# Shaping a nanobody against GlcV

A glutamate sits on a loop of the glucose import ATP-binding protein GlcV, where the starting nanobody meets it with an arginine. To one side lies a patch of methionines and a phenylalanine, and to the other a helical surface that mixes leucines with charged residues. Every structure and outcome here is computed, not measured, with changes in binding taken from how a model rates each variant's interface.

Target sequence: MENMIEVKELTKYYNGLAAVDHINVEVEEGEVFGFLGPNGAGKTTTVRILTGIIKPSSGKANIMGFDIQRDPIKAKQMMGIVPELSNAYTELSAWNNLQFMAELYGVPKKDAKQRAEELLMKFDLYGRKDHKVSTFSKGMKQKLIIAMSLMNDPEILFLDEPTSGLDVQSARLIRDTVLDLHKVGKTIFLTTHYMEEANQLCDKIAIINHGKIAAIDAPEKLKNENRRAGMGGG

Starting nanobody: QVQLQESGGGLVQPGGSLRLSCAASGFTFWSNIMRWYRQAPGEEREFVAFINVGGGPSNYADSVKGRFTISRDNGKNTLYLQMNSLKPEDTAVYFCVARMFLSPPSWGQGTQVTVSS

Numbering runs sequentially along each chain rather than by an antibody scheme. Each step makes a substitution in the parent, the best design up to that point.

## CDR3 and the helical surface

Step 1. What happens when the binder's CDR3 trades an aromatic ring for a small amide, in F101N?

Prediction: the modelled interface deteriorates sharply. In the parent, F101 rests against target R115, E118, L119, L150 and D153, whereas the variant cannot be placed on the target with confidence. The ring probably anchors the loop by covering the leucines and the carbon stems of the charged residues, which a short, polar asparagine is ill equipped to do.

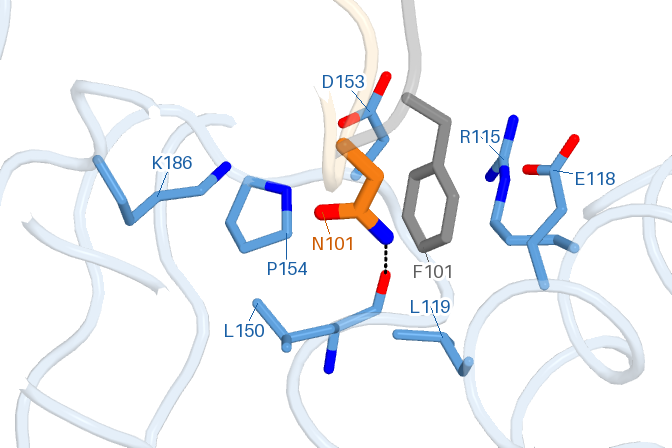
F101N near target R115, E118, L119, L150 and D153, with the old side chain gray, the new one orange and target residues blue. Each close-up shows one of several predicted models, with close polar atoms joined by dashes; the text goes by what most predictions agree on, which may be fewer bonds.

Step 2. How does the same loop respond to losing a hydroxyl, in S103A?

Prediction: binding is essentially unchanged, and the parent stays. Serine and alanine both only graze target V184, so the hydroxyl seems to contribute little.

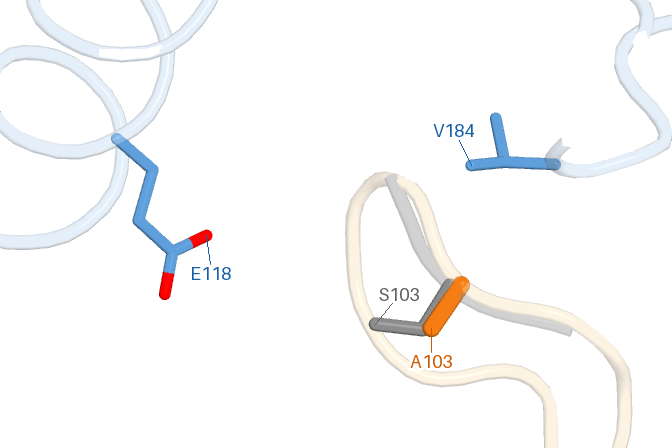
S103A beside target E118 and V184.

## Contacts from CDR1 and CDR2

Step 3. What does a much larger side chain do in CDR2, with N59W?

Prediction: the variant is inferior by the score. The binder's N59 lies against target M1 and hydrogen-bonds to the backbone of M64. Tryptophan keeps that bond and exchanges M1 for E2, M64 and G65. Meanwhile binder I33 loses target E155, and binder F50 gains E155 but leaves F66. The bulky ring may win its contacts at the expense of its neighbours' fit.

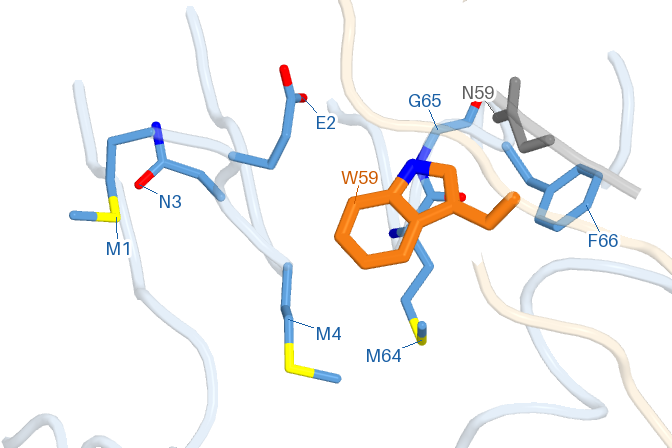
N59W among target M1, E2, M64, G65 and F66.

Step 4. What follows from replacing a tryptophan in CDR1 with proline, W30P?

Prediction: the modelled interface improves, and W30P joins the parent. The tryptophan leans on target P108, while the proline makes no lasting contact with the target, so the contacts do not explain the gain. Proline restricts the backbone and might steady CDR1, but that is conjecture.

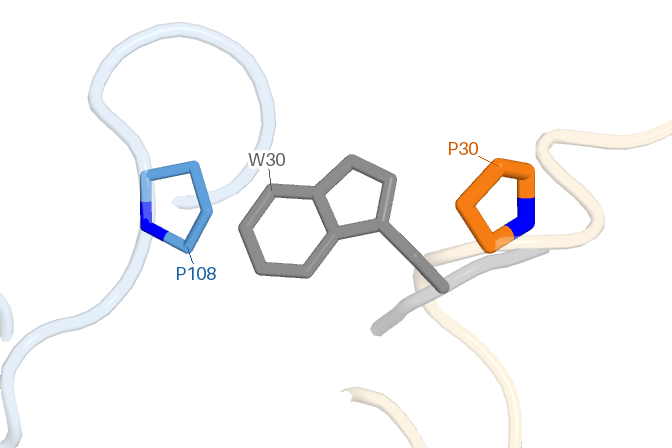
W30P near target P108.

Step 5. And what of removing a proline from CDR2, with P57T?

Prediction: binding stays about level, so the substitution is not kept. Either side chain sits against target F66 and K74. Threonine's methyl group can plausibly stand in for part of the proline ring, and its hydroxyl finds no partner on the target here.

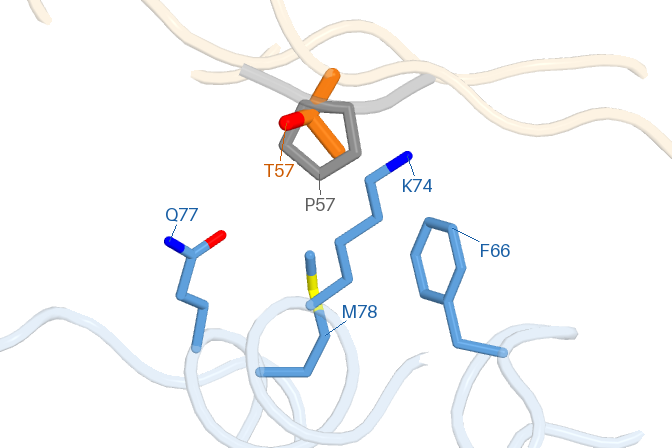
P57T facing target F66, K74, Q77 and M78.

## The leucine in CDR3

Step 6. How does a shorter hydrophobic side chain fare, in L102V?

Prediction: this variant binds worse in the model. The binder's L102 touches target E118, L119 and K122, and valine retains L119 and K122 but lets go of E118. Farther off, binder N59 loses the contact it has with target F66 in this parent. Valine branches close to the backbone and probably fills the space less well.

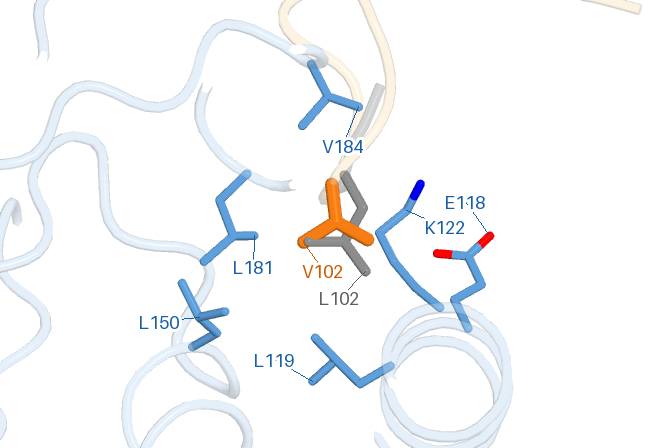
L102V with target E118, L119, K122, L150, L181 and V184.

Step 7. What about a longer, more flexible one, L102M?

Prediction: there is no appreciable change, and leucine remains. Methionine also gives up target E118, but it holds L119 and K122 and extends to L150 and L181. Losing E118 therefore need not be costly. Together, the two variants suggest that this position needs enough hydrophobic reach, with no evident reward for going beyond leucine.

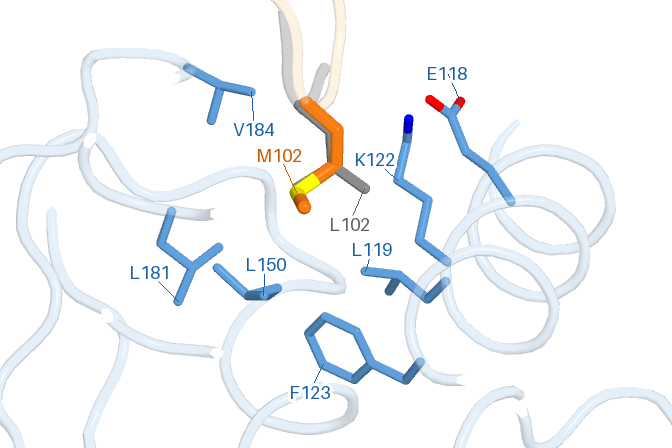
L102M with target L119, K122, L150, L181 and their neighbours.

## The methionine patch and the glutamates

Step 8. What does an added hydroxyl do in CDR2, with F50Y?

Prediction: binding is greatly reduced. The binder's F50 nestles among target M64, F66 and M78. Tyrosine keeps only M64, hydrogen-bonding to its backbone, and the nanobody shifts on the target. Binder N59 loses both its own bond to that backbone and its contact with F66. Binder S31 loses a hydrogen bond to target D111, while binder R35 comes to rest against E29. The likely cause is a hydroxyl that fits poorly in a greasy patch and is satisfied only by moving the binder.

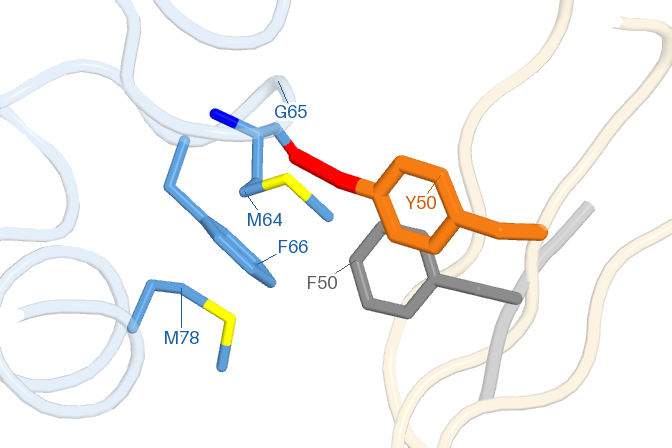
F50Y at target M64, G65, F66 and M78.

Step 9. What happens when a CDR2 glycine acquires an aromatic side chain, in G55Y?

Prediction: the variant is superior by the score, and G55Y is carried forward alongside W30P. Glycine has no stable contact with the target, whereas tyrosine brushes Q77, Y105 and G106. Binder P57 also gains target M78, although the bond from binder S31 to target D111 disappears. The ring's own contacts are light, so some of the benefit may come from seating CDR2 more closely on the methionine patch.

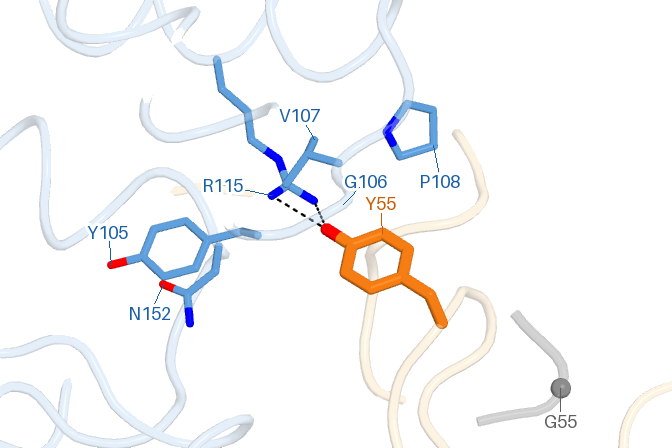
G55Y near target Y105, G106, V107 and P108, with the old binder laid onto the new pose.

Step 10. What is the effect of moving a branch point in CDR1, with I33L?

Prediction: binding is much the same, and the parent keeps isoleucine. Both isomers lie against target E155, which suggests that this contact tolerates either shape.

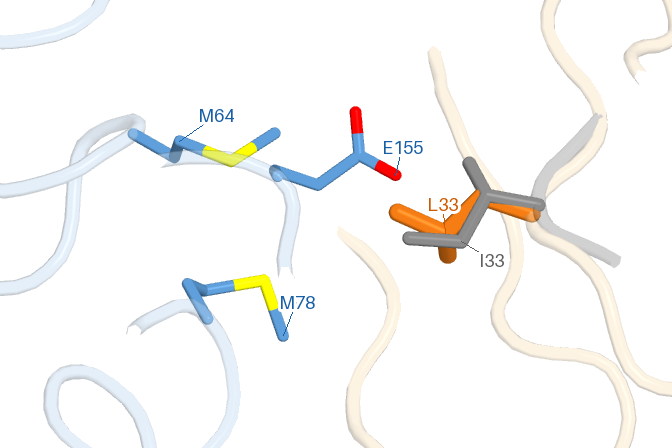
I33L beside target M64, M78 and E155.

Step 11. How is a negative charge received in CDR2, with N59E?

Prediction: the modelled interface deteriorates severely. In the parent, N59 bonds to the backbone of target M64 and touches F66. With glutamate, no reliable binding arrangement emerges, leaving no new contacts to inspect. A carboxylate cannot donate a hydrogen bond as an amide can, and it is costly to bury. Taken with N59W, this suggests that the position suits a compact, neutral side chain.

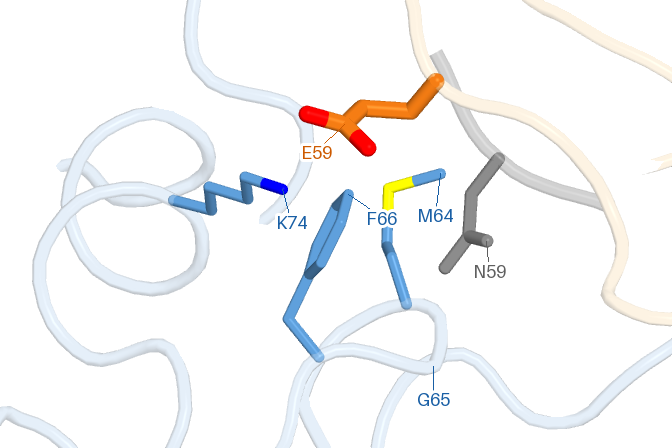
N59E near target M64, G65, F66 and K74.

Step 12. What comes of exchanging a positive charge in CDR1 for an aromatic ring, R35Y?

Prediction: binding is reduced. In this parent, R35 forms salt bridges with target E29 and E155. Tyrosine offers just a hydrogen bond to E155, and the return of the bond from binder S31 to target D111 does not compensate. A pair of acidic groups is probably better served by arginine's broad, charged tip than by a neutral hydroxyl.

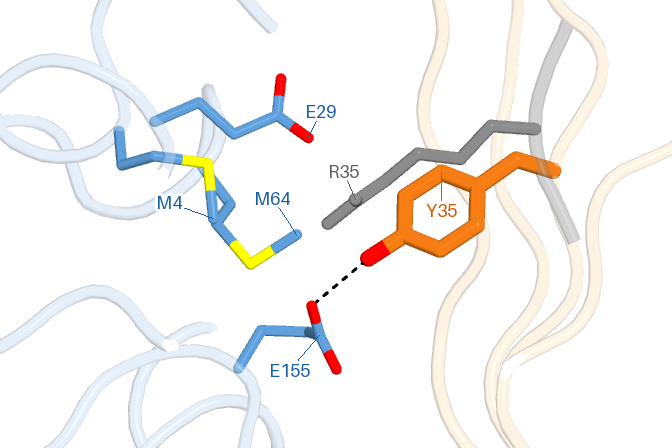
R35Y with target M4, E29, M64 and E155.

## CDR3 and CDR2 in the current parent

Step 13. How does F101N behave in a parent carrying W30P+G55Y?

Prediction: the variant again binds worse in the model, though this time it can be placed on the target. Phenylalanine covers target R115, E118, L119 and D153, of which asparagine keeps only D153. Binder R99 gains a salt bridge with target E29 and escapes the nearby positive charge of K186, yet the design still falls behind. That supports the view that the ring's packing matters.

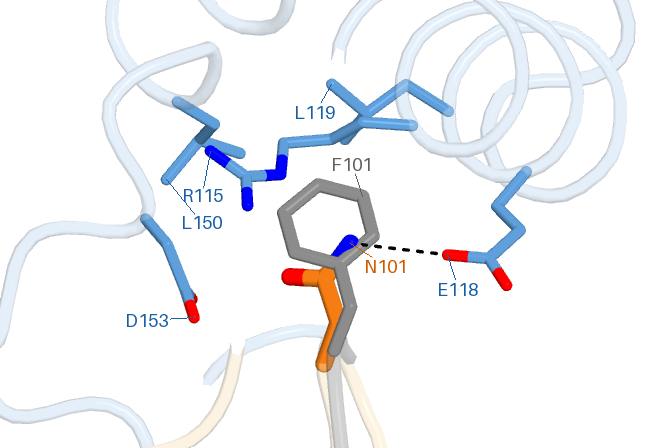
F101N against target R115, E118, L119, L150 and D153.

Step 14. And how does P57T behave in that same parent?

Prediction: the modelled interface improves, and the substitution is kept. Threonine preserves proline's contacts with target F66, K74 and M78 and adds a hydrogen bond to Q77, while binder Y55 settles more firmly against Q77. This parent differs from that of step 5 only by G55Y, so the tyrosine seems to position the loop where threonine can find a partner.

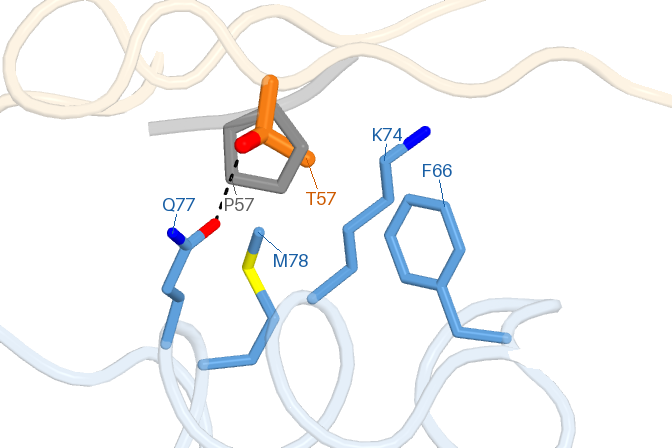
P57T with target F66, K74, Q77 and M78.

## The whole interface

The best design overall is W30P+G55Y+P57T. It is predicted to bind far better than the starting nanobody, and its interface is modelled with confidence.

Final nanobody: QVQLQESGGGLVQPGGSLRLSCAASGFTFPSNIMRWYRQAPGEEREFVAFINVGYGTSNYADSVKGRFTISRDNGKNTLYLQMNSLKPEDTAVYFCVARMFLSPPSWGQGTQVTVSS

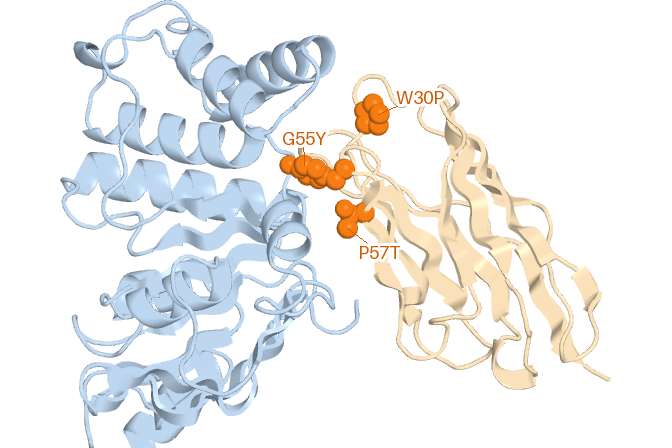
The final complex, with the target pale blue, the binder pale orange and the side chains that differ from the start as orange spheres.

The predictions favor a binder with hydrophobic anchors on both sides of the site. F50 covers target M64, F66 and M78. On the helical side, F101 lies across R115, E118 and L119, next to a leucine or methionine at binder position 102 that reaches L119 and K122. Between these anchors, target E29 and E155 call for a positive charge, supplied by R35, and the M64 backbone is best met by the compact, neutral N59.

Around that core, the predictions favor proline over tryptophan at binder position 30, and tyrosine at 55 paired with threonine at 57 to engage target Q77. Positions 33 and 103 accept the conservative substitutions tried. The changes to avoid are a hydroxyl on the ring at 50, bulk or negative charge at 59, loss of the charge at 35, a small polar residue at 101 and a shorter side chain at 102.